# Fitting an antibody to a lipoyl-binding domain

This site on a bacterial lipoyl-binding domain-containing protein poses a problem of mixed chemistry. Its strands and loops set acidic side chains and an arginine beside nonpolar residues and exposed backbone. A binder has to cover the greasy parts while offering partners to any polar groups it takes out of water.

The structures and binding effects described here are model predictions, not experimental findings.

Target sequence: MATEVLLPKLGFSMVEGELAEWLVADGATVEAGAPLFTMESDKSTNEIESPASGTLRILINAGETHPVGTVLGVIG

Starting antibody Fv: VH: EVQLVQSGAEVKKPGASVKVSCKASGYTFTSSAFYWVRQAPGQGLEWIGEIAPADGTANFNEKFKSRATLTVDTSTSTAYLELSSLRSEDTAVYYCARGISQGYWGQGTLVTVSS VL: DIQMTQSPSSLSASVGDRVTITCKASQNIKKVLAWFQQKPGKAPKGLIRSVSILNSGVPSRFSGSGSGTDFTLTISSLQPEDFATYYCQQAFGFPITFGQGTKVEIK

Predicted complex (target, then binder):
Amino acid sequence: MATEVLLPKLGFSMVEGELAEWLVADGATVEAGAPLFTMESDKSTNEIESPASGTLRILINAGETHPVGTVLGVIG
Amino acid sequence: EVQLVQSGAEVKKPGASVKVSCKASGYTFTSSAFYWVRQAPGQGLEWIGEIAPADGTANFNEKFKSRATLTVDTSTSTAYLELSSLRSEDTAVYYCARGISQGYWGQGTLVTVSS
Amino acid sequence: DIQMTQSPSSLSASVGDRVTITCKASQNIKKVLAWFQQKPGKAPKGLIRSVSILNSGVPSRFSGSGSGTDFTLTISSLQPEDFATYYCQQAFGFPITFGQGTKVEIK
């Protein structure tokens, strides 16, 4: 039922990225495929889509760099 | 500085309702969900539910769903928990918290239910 | 509901000791686990989120590890101000649930 929001691997050699901004507020509802957060890696900014519909629980605030696969939040 | 300040202690009779307030300051009110947790005397922590000020989404522990109401007032930056049909086992300290992972909690509100 | 079981229920330790508290989940909760500290008569305070990420202002002597069902909070060098009860919490499933707590007494 719950779905992890993971910091994605966007490139073959990528090991980390910066969670730059959440586009959905903590505790708010989001639809699968909707823009969820932005991520910076090297000189690139990427908009990451929500993997599921449901209520967003933010576990990690924006503004810091994290390893690929870090659980940033949960949608349930 | 983030602060959550709750309303004062309440004494209620069985069958009554109580409404606990939680006033937030020091951050953008709509940026975080509010969580409500209670702690009965000598017991652990029990999650009641959560509400998002941004869109009003609320989710409840099924145990409380029929008796609990969560609301927010963005003009006063205040969240509310109302619990109806009180029983003696509802005697507890009730806490509000900003986002479960962020560590900001109100001081707690003791609600005593006795005949 | 996902049950969270802590060990031990209580412990006594001396200043400077390394203290380890464990938390087991009845189901896989991935890494969606937090640790809280509560002193007598006070609200809980969040220490750690997502298993291992320290909240702002939390001393570096606190650390967390684990994934899935088995999790650990470690205090590397216990200080007098660390006398408290510690709770783990899962927020992977509904309802959110807490461990029963571990009371740490400094002797």

Binder residues carry the prefix HC (heavy chain) or LC (light chain), and residues without a prefix belong to the target. Numbering is sequential along each chain.

At the start, the heavy chain meets target D26 through T29 and forms a salt bridge from HC E50 to R57. The light chain also reaches R57, along with A2, E4 and the nonpolar L59, I60 and V74. Each variant is built on the best design so far and compared with it.

## HC S32R

Predicted affinity falls sharply with HC S32R, in CDR-H1. The serine only grazes target D26, and the arginine variant cannot be placed reliably on the target. A nearby aspartate might seem to invite a positive charge, but the long side chain may simply lack room.

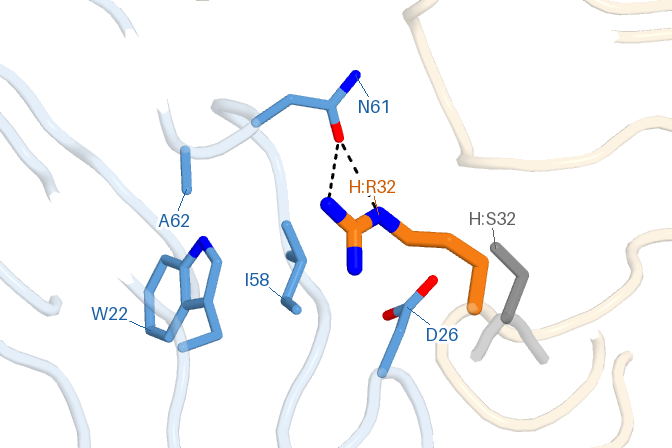
HC S32R near target W22, D26 and N61, with the old side chain gray, the new one orange and target residues blue. Here and below, any dashes link polar atoms that lie close in one sampled model; the text follows the consensus of the predictions, so the two can differ.

## LC K30G

LC K30G, in CDR-L1, leaves predicted affinity about level and is not kept. The lysine rests against target E4, which glycine hardly reaches. The backbone of neighboring LC K31 gains a hydrogen bond to E4, possibly offsetting the loss.

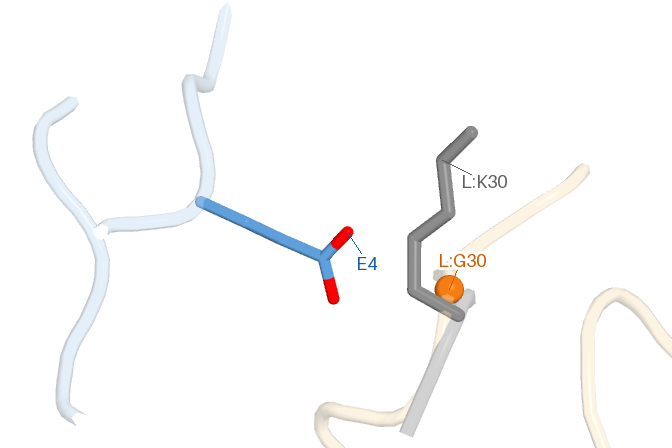
LC K30G beside target E4.

## LC R49Y

The framework change LC R49Y is expected to hurt. Arginine hydrogen-bonds to the backbone of target L59, whereas tyrosine lies against I60, H66 and T70 and hydrogen-bonds to H66. Locally this looks attractive, but the antibody shifts: HC A33 loses its main-chain pairing with D26, and HC D55 loses contacts with A28 and T29. These distant losses may outweigh the gains.

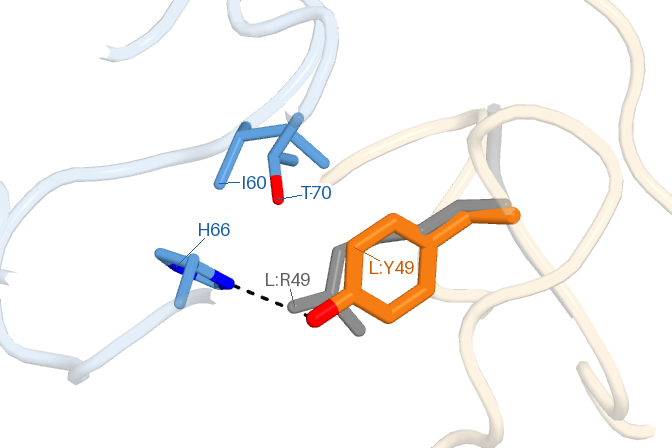
LC R49Y with target I60, H66 and T70, the earlier binder overlaid on the new pose.

## LC F94L

LC F94L, in CDR-L3, is predicted to strengthen binding and becomes the best design so far. Phenylalanine leans on target R57 and G76, while the smaller leucine only brushes them. The backbone of LC F92 gains a hydrogen bond to R57, but R57 loses its salt bridge with HC E50 and its contact with LC I96. The main-chain pairing of HC A33 with D26 also goes, so the contacts do not readily explain the improvement.

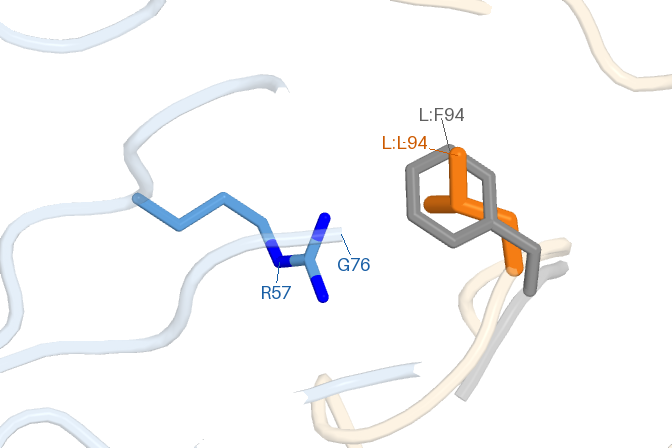
LC F94L beside target R57 and G76.

## HC E50S

With HC E50S, in CDR-H2, the variant underperforms badly in silico. The glutamate now sits at the fringe of target T55 and R57, yet serine leaves no dependable binding mode. One inference is that negative charge near R57 matters even when no direct salt bridge appears.

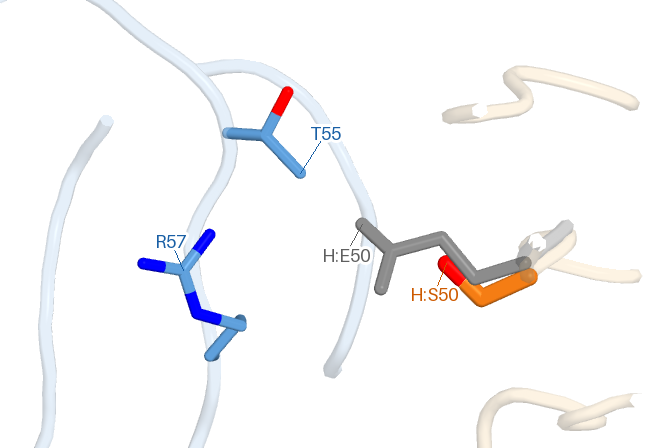
HC E50S with target T55 and R57.

## LC R49Y on the LC F94L background

Tried alongside the retained leucine, LC R49Y is predicted to weaken binding greatly. Tyrosine again trades the bond to the L59 backbone for contacts with target I60, H66 and T70, and again the antibody moves. HC D55 loses its hold on A28 and T29 as before, which suggests that accommodating the ring pulls CDR-H2 out of place.

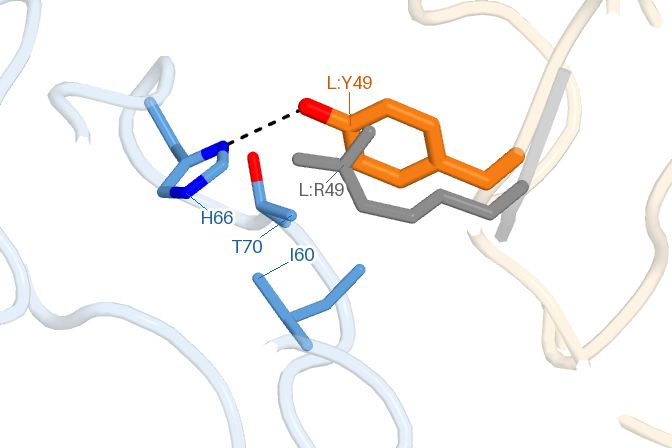
LC R49Y near target I60, H66 and T70, with the preceding binder superimposed on the new pose.

## LC S50K

In CDR-L2, LC S50K is expected to hurt considerably. Serine sits lightly against target L59, I60 and V71, and the lysine variant gives no trustworthy complex. A long, charged side chain is plausibly hard to house among these nonpolar residues.

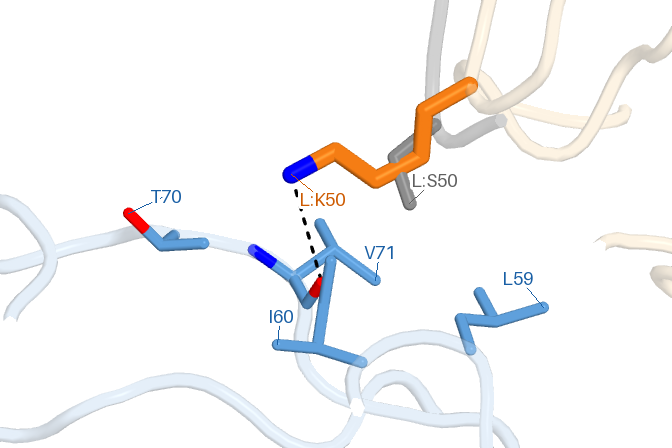
LC S50K among target L59, I60, T70 and V71.

## LC R49E

Reversing a framework charge with LC R49E has little effect on predicted affinity, and the change is set aside. Glutamate lies along target L59 and I60 but cannot donate arginine's hydrogen bond to the L59 backbone. CDR-H1 gains hydrogen bonds to D26, while LC F92 loses its bond to R57. The positive charge here appears dispensable.

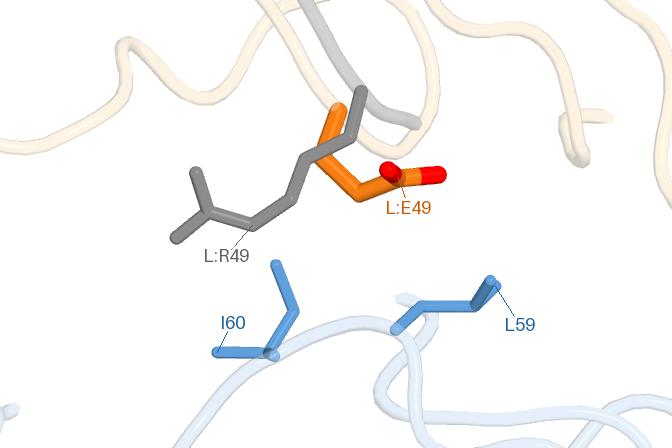
LC R49E beside target L59 and I60.

## LC F92K

Predicted affinity drops steeply with LC F92K, in CDR-L3. Phenylalanine contacts target A2 while its backbone hydrogen-bonds to R57. With lysine, no reliable arrangement emerges, so there are no new contacts from which to read a cause.

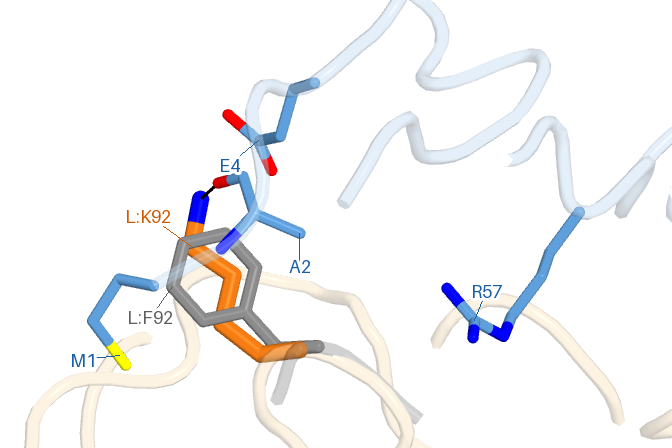
LC F92K with target M1, A2, E4 and R57.

## LC F92I

Predicted affinity rises with LC F92I, which joins LC F94L in the best design so far. Isoleucine extends the nonpolar contact from target A2 to M1 and pairs its backbone with that of A2. Elsewhere, HC S31 and HC A33 gain main-chain hydrogen bonds to D26, although the bonds from LC A91 to R57 and from HC Q102 to N61 disappear. A closer fit to the target's N-terminus may explain the net gain.

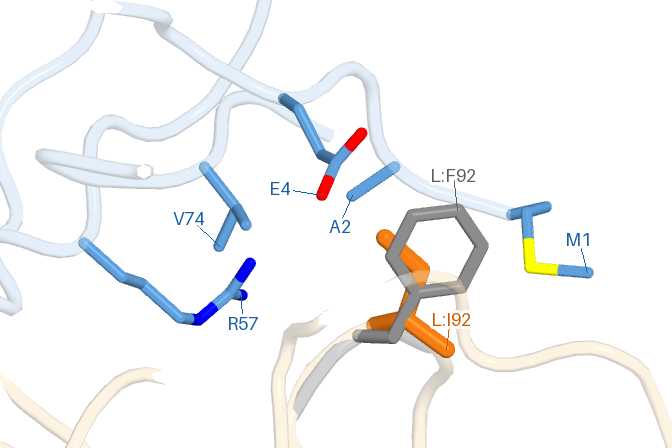
LC F92I with target M1, A2, E4, R57 and V74.

## LC I92Y

Placing a ring at the same position with LC I92Y is predicted to weaken binding. Tyrosine still touches target A2 and hydrogen-bonds to its backbone, but isoleucine's M1 contact and backbone-to-backbone pairing are gone. This supports the idea that those particular interactions matter.

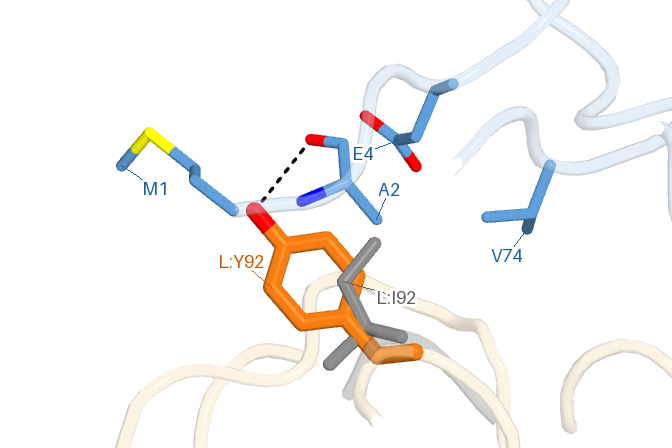
LC I92Y near target M1, A2, E4 and V74.

## HC Q102I

The CDR-H3 variant HC Q102I underperforms by a wide margin in silico. In the best design so far, glutamine hydrogen-bonds to the backbone of target L59. Isoleucine instead rests against N61, with no polar side-chain group to offer. This stretch of the target probably suits an amide better than a branched hydrocarbon.

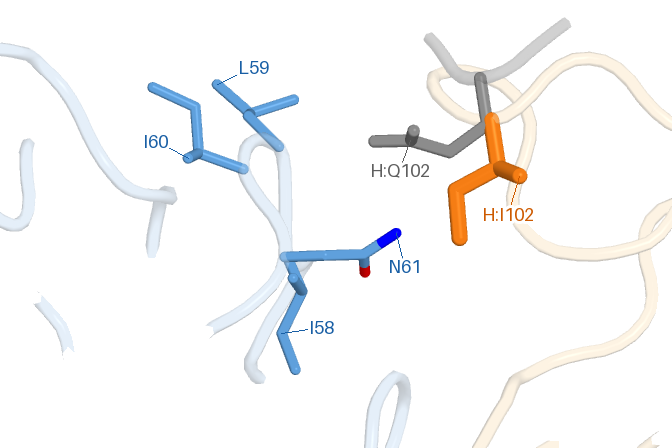
HC Q102I beside target I58, L59, I60 and N61.

## HC G99L

HC G99L, also in CDR-H3, is expected to hurt severely. Glycine makes only glancing contact with target D26, and leucine finds no lasting partner. HC I100 gains contact with L59 while HC Q102 loses its bond there, suggesting that the added bulk or reduced backbone freedom reshapes the loop.

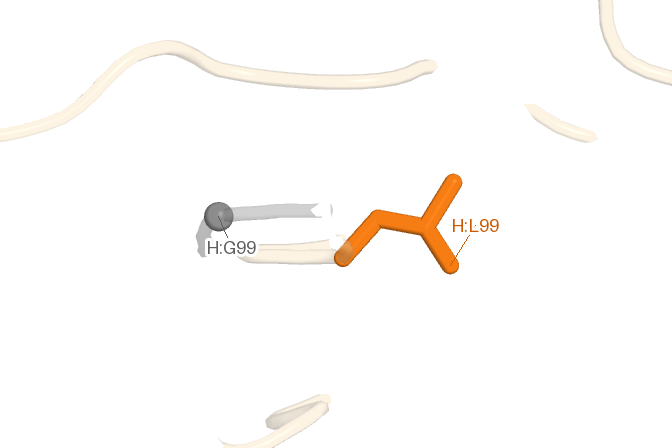
HC G99L, with no target residue close enough to be drawn.

## LC R49S

Back in the framework, LC R49S is predicted to strengthen binding greatly and is carried forward. Arginine bonds to the target L59 backbone and leans on I60, whereas serine scarcely reaches either. The gains appear on the other chain, where HC Y35 now hydrogen-bonds to D26 and nestles against D26 and R57.

Removing bulk may let the heavy chain seat better, even though HC Q102 loses its bond to L59 and some other packing around R57 is lost. That reading also fits the predicted penalty for the large tyrosine and the neutral result for the mid-sized glutamate.

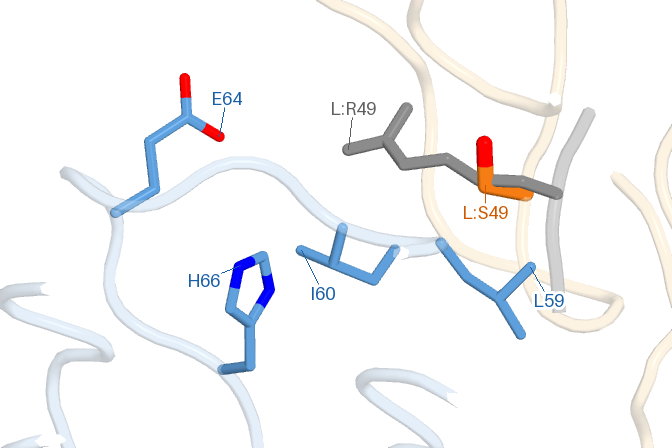
LC R49S with target L59, I60, E64 and H66.

## HC T30D

HC T30D, in CDR-H1, is expected to make little difference and is not adopted. Threonine and aspartate both merely skim target A25, consistent with a position on the rim of the interface.

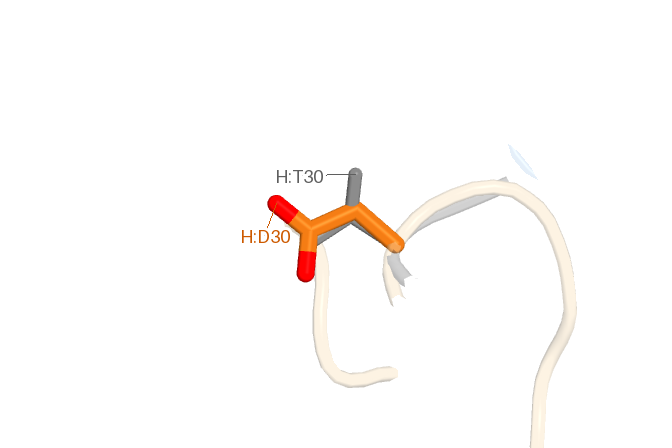
HC T30D, with no target residue within drawing range.

## HC S32G

Predicted affinity holds steady with HC S32G, so serine stays. Glycine gives up serine's hydrogen bond to target D26, and the HC A33 backbone loses a bond to D26 too. The contacts do not show why this costs so little. Taken with the earlier arginine variant, it suggests that small size matters more here than the hydroxyl.

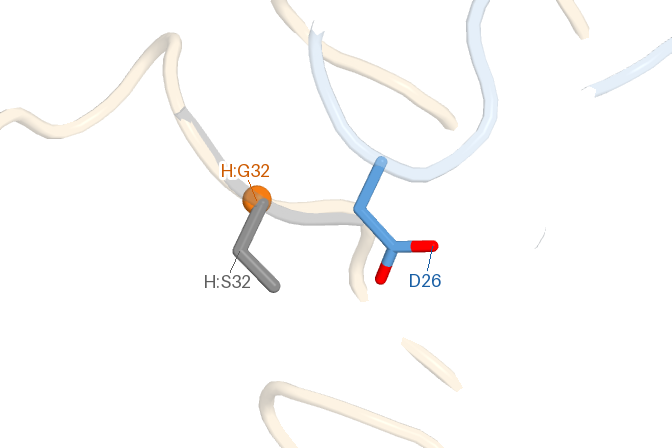
HC S32G beside target D26.

## LC I92R

The CDR-L3 variant LC I92R performs on a par with the best design so far in silico, and isoleucine is retained. Arginine preserves the contact with target M1 and the main-chain pairing with A2, and adds a hydrogen bond to the A2 backbone. Positive charge alone therefore seems an unlikely explanation for the lysine result, although that change was made in an earlier background.

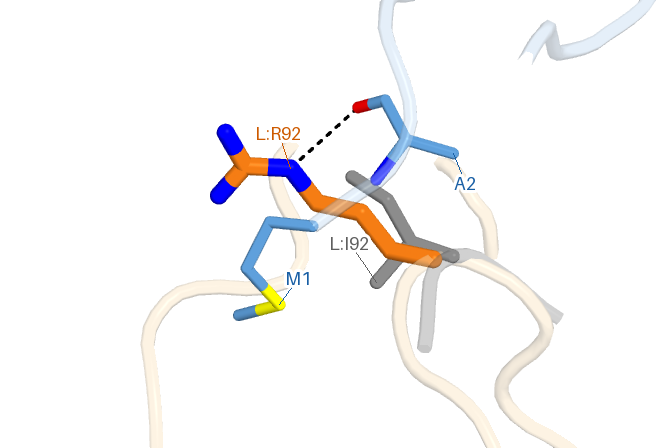
LC I92R beside target M1 and A2.

## HC I100L

Swapping isomers with HC I100L, in CDR-H3, leaves predicted binding essentially unchanged and is not kept. Both side chains lie against target R57. That arginine gains contact with HC E50 and LC L94 and loses it with HC Y35, while HC S101 slips off L59. The exchanges appear to balance.

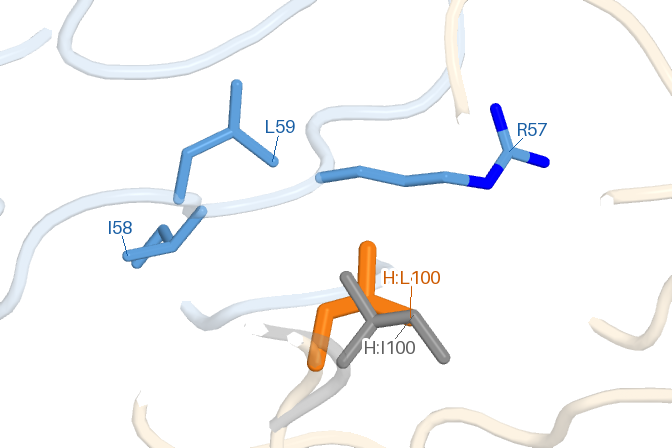
HC I100L with target R57, I58 and L59.

## The final design

The best design overall carries LC R49S + LC F92I + LC F94L. It far outperforms the starting antibody in silico, and its interface is modelled with confidence.

Final sequence: VH: EVQLVQSGAEVKKPGASVKVSCKASGYTFTSSAFYWVRQAPGQGLEWIGEIAPADGTANFNEKFKSRATLTVDTSTSTAYLELSSLRSEDTAVYYCARGISQGYWGQGTLVTVSS VL: DIQMTQSPSSLSASVGDRVTITCKASQNIKKVLAWFQQKPGKAPKGLISSVSILNSGVPSRFSGSGSGTDFTLTISSLQPEDFATYYCQQAIGLPITFGQGTKVEIK

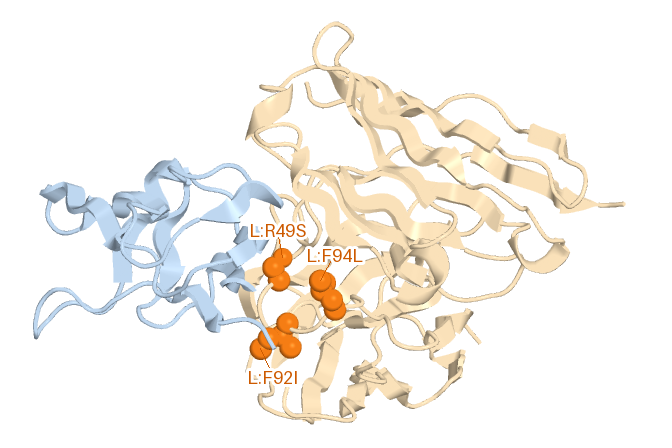
The final complex, with the target pale blue, the binder pale orange and the side chains that differ from the start as orange spheres.

## What this target wants from a binder

The predictions favor a polar grip on target D26, supplied by the backbones of HC S31 and HC A33 and the side chains of HC S32 and HC Y35, with HC D55 holding nearby A28 and T29. At target R57 they favor an acidic partner, HC E50, which forms a salt bridge in the final model. HC Y35, HC I100 and LC I96 surround that arginine, and either isoleucine or leucine serves at HC 100.

Along target L59 to N61 and V71, the models prefer small serines at LC 49 and LC 50 and a hydrogen-bonding glutamine at HC 102. At LC 92 they favor a residue that contacts M1 while pairing its backbone with A2, as isoleucine and arginine both do. Leucine is preferred to phenylalanine at LC 94, for reasons that remain unclear.

The predictions argue against tyrosine at LC 49 or LC 92, lysine at LC 92, and large side chains at HC 32, HC 99 or LC 50. They also disfavor removing the acid at HC 50 or the amide at HC 102. Extra contacts at the changed residue are a poor guide on their own, so judge each change by what happens across both chains.